Client: One tryptophan gives this site its character: a broad aromatic surface on a helix, with greasy neighbours and a charged patch beside it. The target is a CRAL-TRIO domain-containing protein from Ostreococcus, and the binder is a nanobody. Here are the two chains, each numbered sequentially from its first residue.
Target sequence: MRASRDDASDDASDDAELLASAPDWLLAWFLRDRKLDADKARAKTLKYLEWRRSGYGESELKLSSEVAEEAASGKAVLLGERDAQNRPVVYVTLTKHDVETRELSRTCRLCVKLVDEALEQLRGEGAGAPETLMCVFDLRGFTMKNADIDFVKFFIKCIFDYFPKRISQVLLIEPPWVFTPVWQIVKPLMGKYAALVKQVKAKDAKAYFDPESTLFDA
Starting nanobody: QVQLQESGGGLVQAGGSLRLSCAASGHTKSLVINGWFRQAPGKEREFVGAIINKSGIASYADSVKDRFTISRDNAKNTVYLEMNNLKPEDTAVYYCAAATEEGRSHRSGGPDVYWGQGTQVTVSS

Folding the sequences together gives this model.
């Protein structure tokens, strides 16, 4: 997959350099995602790498004061605890997210930063570690001020394009009745990945975590 | 302050149809979503369906899906529940609900949700 060269093409040379800069674990993941189809894996990897360069560079996200400011509300965090399958958990509290006052690019970048952190933890743990993460969206107290369809479209691009098969479960905690028609907008956008989403009560969400977890006790 | 008034309830034979209306008055421009609930004797109030006022997108409880339709007339500030192929199990008092954008459980102001007085629907076998 680390490309052959076409001496006559600057695009082929730029693509080869970009692929050469990618770590082996990333190349292996896209190859698995495309079922060992090298041409499709190469294309998807290049799309991902170009996207990362467009404002989603890992170091850029870590150092961004704008992303840190978005995170300061506590709306989205990587939990210190794992779920019952030892997956990292990104926990989102919807009542802390106001669509009218947020900047979408900062919200999207925060999402990617947290996914990066979760995947970095997994790579550091070696063989036997899970390969995926879980996302929890806490909808207790959700109102229409929190209904961010533009972010949902971005999150779906992450699931399909940028982090394929990296998010293996999505929990929606205690969605109130006002959420039900919002789900009718979201579900078709998710397509086949709608099956990852479970709407659960807080008491039933405990089954996804260590029995001693206090995450839903409050 | 918002008031909701349901109408259109009554007695209907099984397999029949009925249309309920819920007219809103007062500060209606703050309302962003309408819902329908029902309560049969001796049971808890249950969700029937909801509609986002601006988009017209609706959702329904599984028990009424494909039989009931929610619609809204924005000019009249009125939401409707069209009930088709009615069953005796649909017998209940039907309540209209409406929520503002800021309807939260913990606030200093008015209620999370405004409720109508209810209208009786009775489906005979």
């Amino acid at each position: 997959m680390r490309a052959s060269r076409d001496d006559a093409s600057d695009d082929a040379s730029d693509d080869a350099e970009l692929l050469a800069s990618a770590p082996d674990w990333l190349l292996a993941w896209f190859l698995r995602d495309r079922k060992l189809d090298a041409d499709k894996a190469r294309a998807k990897t290049l799309k991902y790498l170009e996207w990362r360069r467009s404002g989603y560079g890992e170091s850029e996200l870590k150092l961004s004061s704008e992303v840190a400011e978005e995170a300061a509300s506590g709306k989205a965090v990587l939990l210190g605890e794992r779920d019952a399958q030892n997956r990292p958990v990104v926990y989102v509290t919807l009542t802390k997210h106001d669509v009218e006052t947020r900047e979408l690019s900062r919200t999207c970048r925060l999402c990617v930063k947290l996914v990066d952190e979760a995947l970095e933890q997994l790579r550091g743990e070696g063989a036997g570690a899970p390969e995926t993460l879980m996302c929890v969206f806490d909808l207790r107290g959700f109102t229409m001020k929190n209904a961010d369809i533009d972010f949902v479209k971005f999150f779906i691009k992450c699931i399909f394009d940028y982090f394929p098969k990296r998010i293996s479960q999505v929990l929606l905690i205690e969605p109130p009745w006002v959420f039900t028609p919002v789900w009718q907008i979201v579900k078709p956008l998710m397509g086949k990945y709608a099956a990852l989403v479970k709407q659960v009560k807080a008491k039933d969400a405990k089954a996804y975590f260590d029995p001693e977890s206090t995450l839903f006790d409050a | 302050q918002v008031q909701l008034q349901e109408s259109g309830g009554g007695l209907v034979q099984a397999g029949g149809s009925l249309r309920l209306s819920c007219a809103a008055s007062g500060h209606t421009k703050s309302l962003v979503i309408n819902g329908w609930f029902r309560q049969a004797p001796g049971k808890e109030r249950e969700f029937v369906g909801a509609i986002i006022n601006k988009s017209g997108i609706a959702s329904y409880a599984d028990s009424v899906k494909d039989r009931f339709t929610i619609s809204r007339d924005n000019a009249k500030n009125t939401v409707y529940l069209e009930m088709n192929n009615l069953k005796p199990e649909d017998t209940a008092v039907y309540y209209c609900a409406a929520a503002t954008e800021e309807g939260r459980s913990h606030r200093s102001g008015g209620p999370d949700v405004y409720w109508g007085q209810g209208t009786q629907v009775t489906v005979s076998s």

Consultant: That tryptophan is W177 of the target. Around it lie V178, T180, P181, V182, Q184 and I185, with M144 and K145 on another helix and E100 and T143 in loops. In the starting model, the nanobody's I33, F37, F47, A50, A97 and A99 all rest on W177. I52 reaches M144, P181 and V182, I57 meets I185, and S59 hydrogen-bonds T180. All of this, structures and binding outcomes alike, is calculated; none of it has been measured.

Client: The starting design is the baseline, then. The first step combines N34G and G35I in CDR1 with E101T and E102I in CDR3. What do the old residues do?

Consultant: N34 and G35 only graze W177. E101 lies against K145 but sits near the like-charged E100, and E102 forms a salt bridge with K145. The combination underperforms badly in silico, so the baseline stays. The model finds no dependable placement for the variant, so its new contacts can't be read. Losing both negative charges beside K145 may contribute, but four mutations arrive together and none can be singled out.

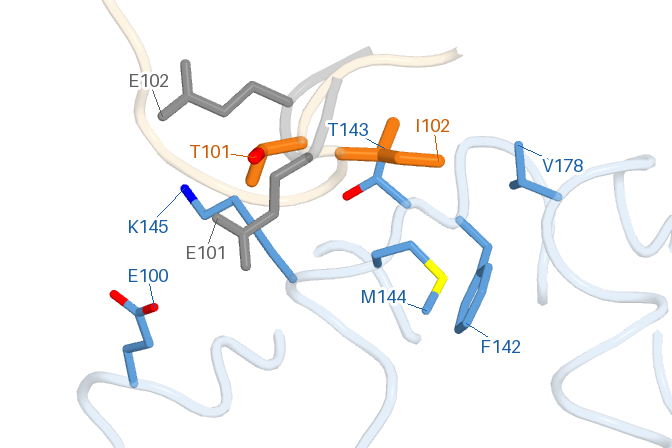
E101T and E102I laid onto the earlier design's pose, near target residues E100 and K145; old side chains are gray, new ones orange and target residues blue. The close-ups each come from a single predicted structure, whose polar contacts are dashed; the description keeps to bonds found in a majority of the models.

Client: Next is a single mutation in CDR3, A99N. What does the alanine touch?

Consultant: A99 sits on W177. The asparagine is predicted to be severely damaging, and the baseline is unchanged. N99 still meets W177 and also reaches V178, so contact isn't what is missing. More likely, a polar amide is a poor match for such a greasy surface.

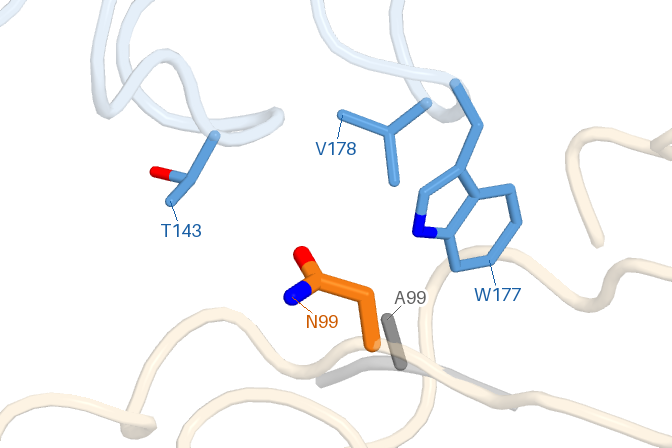
A99N beside target residues W177 and V178.

Client: The following step joins G35K in CDR1, S59I in CDR2, and E101Y and E102S in CDR3.

Consultant: G35 brushes W177, S59 hydrogen-bonds T180 and also touches P181 and Q184, and the two glutamates face K145. The set comes out behind in the prediction and is not kept. The nanobody lands elsewhere on the target: K35 pairs with D210 and hydrogen-bonds N86 and the backbone of D83 and A84, I59 meets P211, Y101 lies on E81, and S102 skims G80. The changes perhaps no longer favour the original site, though which of them matters is unclear.

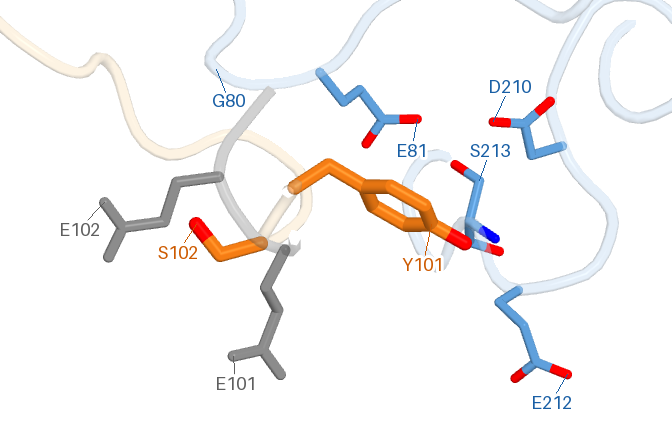
E101Y and E102S in the new pose, with the old binder laid onto it, near target residues G80, E81 and D210.

Client: Now I57V alone, in CDR2. It trims one carbon from a side chain that touches I185.

Consultant: Here the modelled interface improves, and V57 joins the baseline. The valine keeps I185 and adds P181, while E101 gains a backbone-to-backbone hydrogen bond with K145. A slightly smaller greasy side chain may simply fit better here.

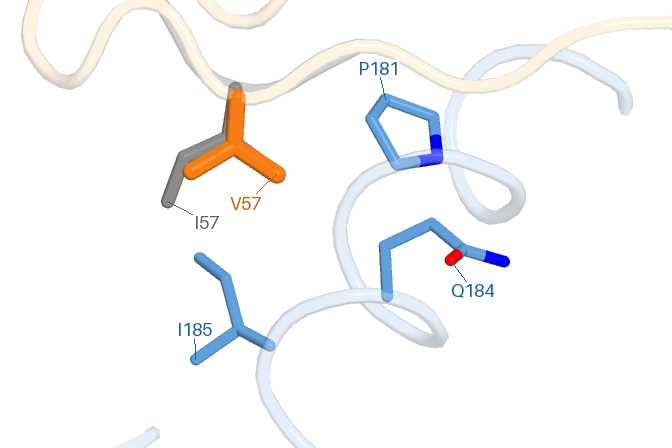
I57V beside target residues P181 and I185.

Client: Back to position 99, this time with A99G. The alanine still rests on W177?

Consultant: It does. Glycine falls far behind the baseline in the prediction, so A99 remains. G99 merely skims W177, and E101 loses its contacts with M144 and K145 along with the backbone bond to K145. The likely reason is that glycine has no side chain to cover the tryptophan.

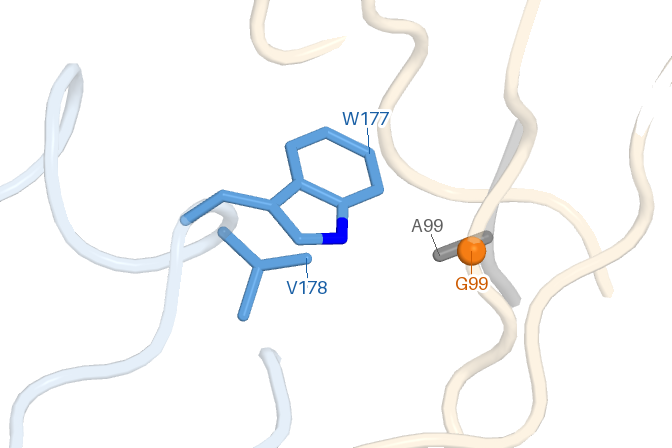
A99G beside target residues W177 and V178.

Client: The next step has S59Y in CDR2 plus E101S, G103N and R107Q in CDR3. What is at stake?

Consultant: S59 hydrogen-bonds T180 and touches P181. E101 lies against M144 and K145, and its backbone bonds to T143 and to the backbones of M144 and K145. G103 just reaches T143, and R107 has no lasting contact. Together, the mutations are predicted to be highly damaging, and the baseline holds. No reliable pose emerges to show why. Serine's lack of charge beside K145 is one possible factor among four changes.

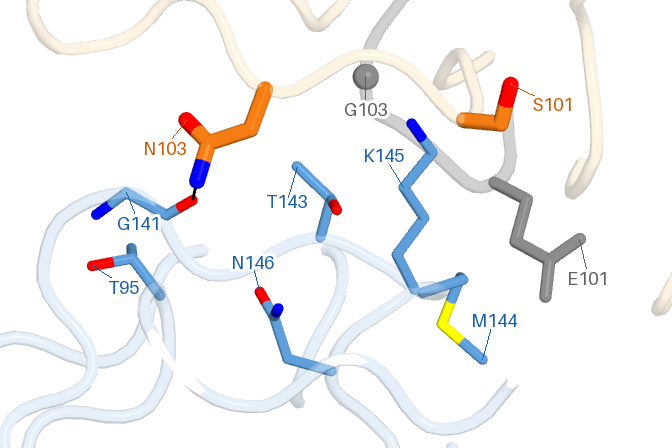
E101S and G103N near target residues T143, M144 and K145.

Client: And N34D with G35R in CDR1, together with E102P and G103D in CDR3?

Consultant: N34 and G35 both sit at the edge of W177, E102 lies on K145 with E100 close by, and G103 brushes T143. The modelled interface deteriorates sharply, and none of the four is adopted. Again the model settles on no clear arrangement, so the contacts explain nothing. E102P does remove a negative charge near K145, but its share can't be separated out.

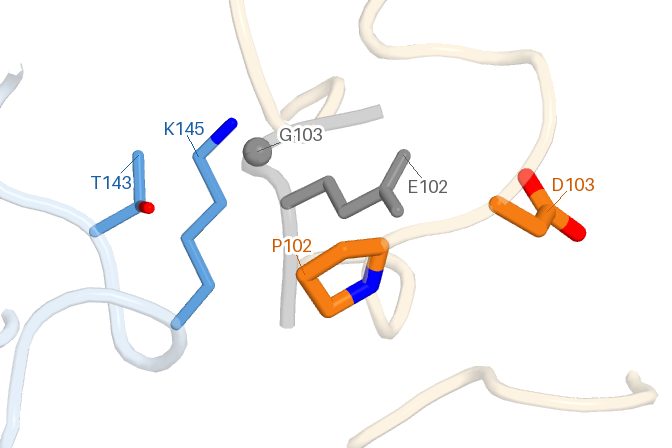
E102P and G103D laid onto the earlier design's pose, near target residues T143 and K145.

Client: Position 57 returns with V57F. The valine now touches P181 and I185; what does a large aromatic ring do there?

Consultant: It underperforms in silico by a wide margin, and V57 stays. F57 keeps I185 but loses P181. Nearby, I52 lets go of V182 and S59 loses its hydrogen bond to T180. The ring is probably too bulky for this spot.

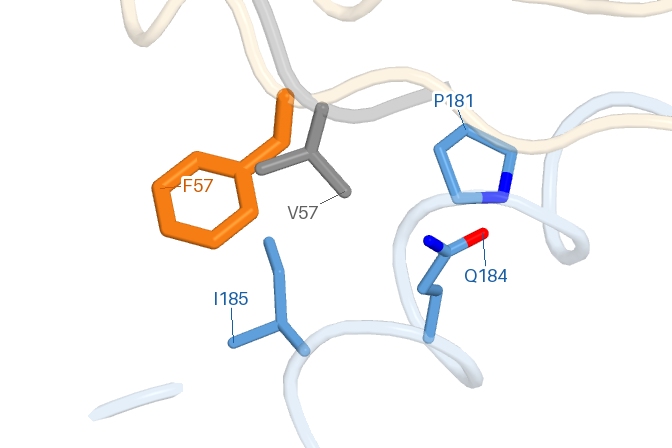
V57F beside target residues P181 and I185.

Client: The next combination is I33V in CDR1, I52L in CDR2, and A99N and E102V in CDR3.

Consultant: I33 touches M144, W177, V178 and P181; I52 covers M144, P181 and V182; A99 sits on W177; and E102 lies on K145. As a set they come out behind, and the baseline is kept. V33 retains only W177 and V178, L52 holds all its partners, N99 shifts from W177 to V178, and V102 meets M144 and K145. E101 loses its backbone bonds to T143 and K145 and its contact with M144. A99N is a plausible culprit, since it is predicted to be damaging on its own.

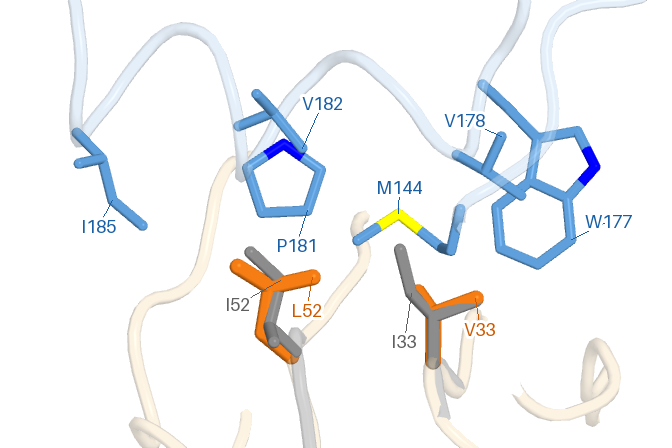
I33V and I52L near target residues M144, W177, P181 and V182.

Client: Then I33T in CDR1 with I52L, S55I and S59N in CDR2.

Consultant: I33 and I52 have the contacts just described, S55 has no steady partner, and S59 bonds to T180 and touches P181. The group is predicted to be damaging, so nothing changes in the baseline. T33 keeps W177 and V178 but not M144 or P181. L52 matches the old isoleucine's contacts, I55 finds I185, and N59 trades the T180 hydrogen bond for one to Q184. A more polar residue at 33 may suit the greasy surroundings less well, but the four effects can't be untangled.

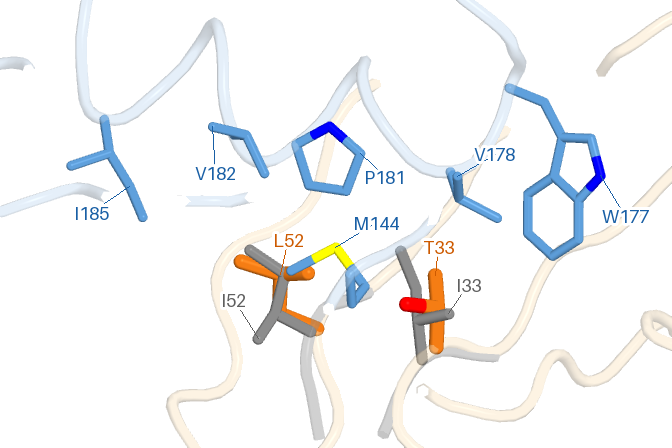
I33T and I52L near target residues M144, W177, P181 and V182.

Client: Position 33 again, now I33M, with S59I, E102N and G103S alongside.

Consultant: The isoleucine spans M144, W177, V178 and P181, S59 bonds to T180, E102 lies on K145, and G103 skims T143. This step is far behind in the prediction and leaves the baseline as it is. The model gives no trustworthy pose, so the contacts offer no explanation, and blame can't be assigned to any one mutation.

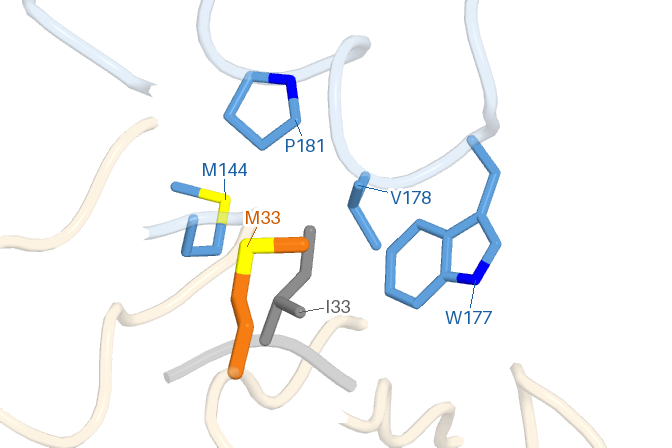
I33M near target residues M144, W177, V178 and P181.

Client: What about I33V by itself?

Consultant: Alone, it outperforms the baseline in silico, and V33 is carried forward. Yet the contacts don't explain the gain. V33 keeps M144, W177 and V178 but gives up P181, and E101 loses its touch on M144 and its backbone bond with K145. A better fit for the smaller side chain is only a guess.

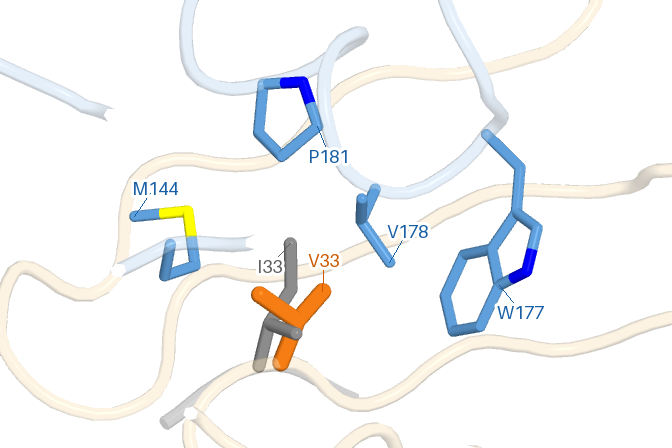
I33V near target residues M144, W177, V178 and P181.

Client: Now four CDR3 mutations: A97R, G103K, R104K and V113T.

Consultant: A97 and V113 both rest on W177, while G103 and R104 have no steady contact. The modelled interface improves, and all four enter the baseline. R97 still covers W177, K103 brushes T143, K104 remains without a partner, and T113 only grazes W177. S59 also reaches Q184, and E101 regains its backbone bond with K145. The long arginine may cover more of the tryptophan, but the gain belongs to the set, not to any one member.

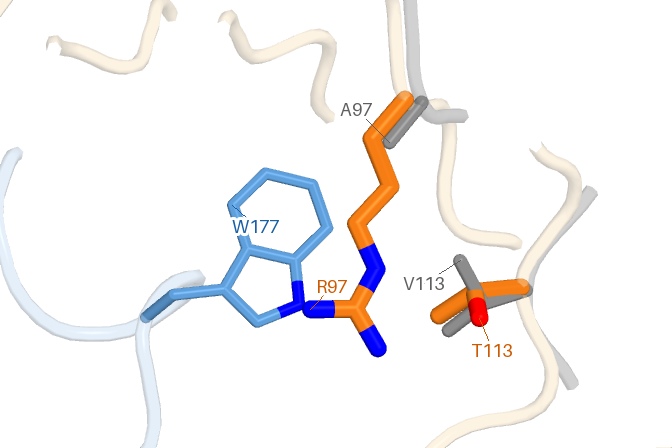
A97R and V113T beside target residue W177.

Client: A58T in CDR2 is a small change at the rim, where the alanine only skims P181 and Q184.

Consultant: It is predicted to be tolerated, scarcely different from the baseline, which keeps A58. T58 skims the same two residues, and S59 loses its contact with Q184. So marginal a position probably has little influence.

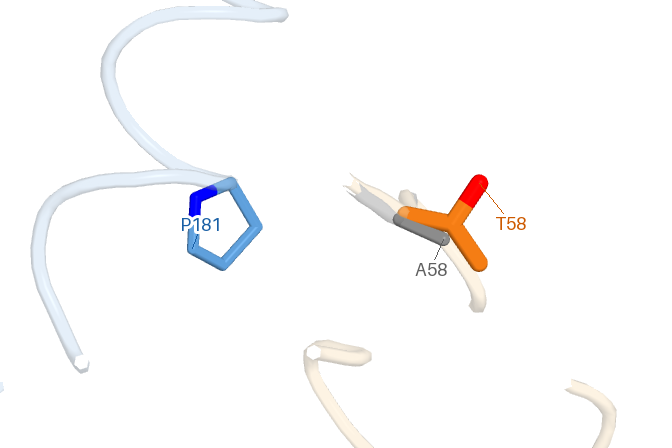
A58T beside target residue P181.

Client: And R97V, E101Q, E102L and G109D, all in CDR3?

Consultant: R97 lies on W177. E101 touches M144 and K145 and makes backbone bonds to T143, M144 and K145, E102 forms a salt bridge with K145, and G109 touches nothing steadily. The combination is predicted to be severely damaging and is dropped. V97 stays on W177, Q101's side chain bonds to the backbone of M144, and L102 and D109 find no steady partner. I52 and V33 lose some contacts too. Removing both negative charges beside K145 probably hurts, though the step doesn't isolate that.

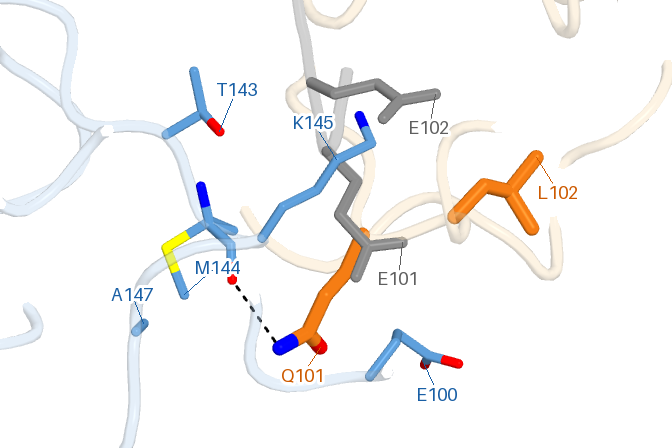
E101Q and E102L near target residues E100, M144 and K145.

Client: Which design stands as the overall best?

Consultant: The one carrying I33V, I57V, A97R, G103K, R104K and V113T, predicted to be far better than the start.
Final nanobody: QVQLQESGGGLVQAGGSLRLSCAASGHTKSLVVNGWFRQAPGKEREFVGAIINKSGVASYADSVKDRFTISRDNAKNTVYLEMNNLKPEDTAVYYCRAATEEKKSHRSGGPDTYWGQGTQVTVSS

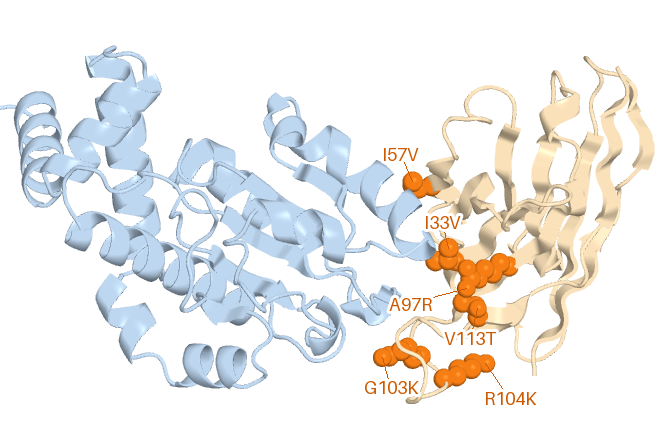
The whole final complex, with the target in pale blue, the binder in pale orange and the side chains that differ from the start as orange spheres.

Client: So what does this target want from a binder?

Consultant: The predictions favor a greasy, closely fitted centre over W177. Position 99 wants alanine: glycine and asparagine each fail there alone. Positions 33 and 57 favor valine over isoleucine, and phenylalanine at 57 is too much. Threonine and methionine at 33 appear only in losing groups, so the case against them is weaker. F37, F47, A50 and V32 also line this centre, but no step tests them.

Client: And around the edge?

Consultant: Keep the acids at 101 and 102 facing K145, even with E100 nearby. Every step that replaces either one loses, though always alongside other mutations. The same caution applies to S59, which bonds to T180, and to I52, where leucine keeps the contacts but appears only in losing sets. Arginine at 97 is compatible with W177, but its own contribution is unproven. Position 58 seems forgiving. Above all, avoid polar or oversized side chains in the greasy centre, and avoid stripping the negative charge beside K145.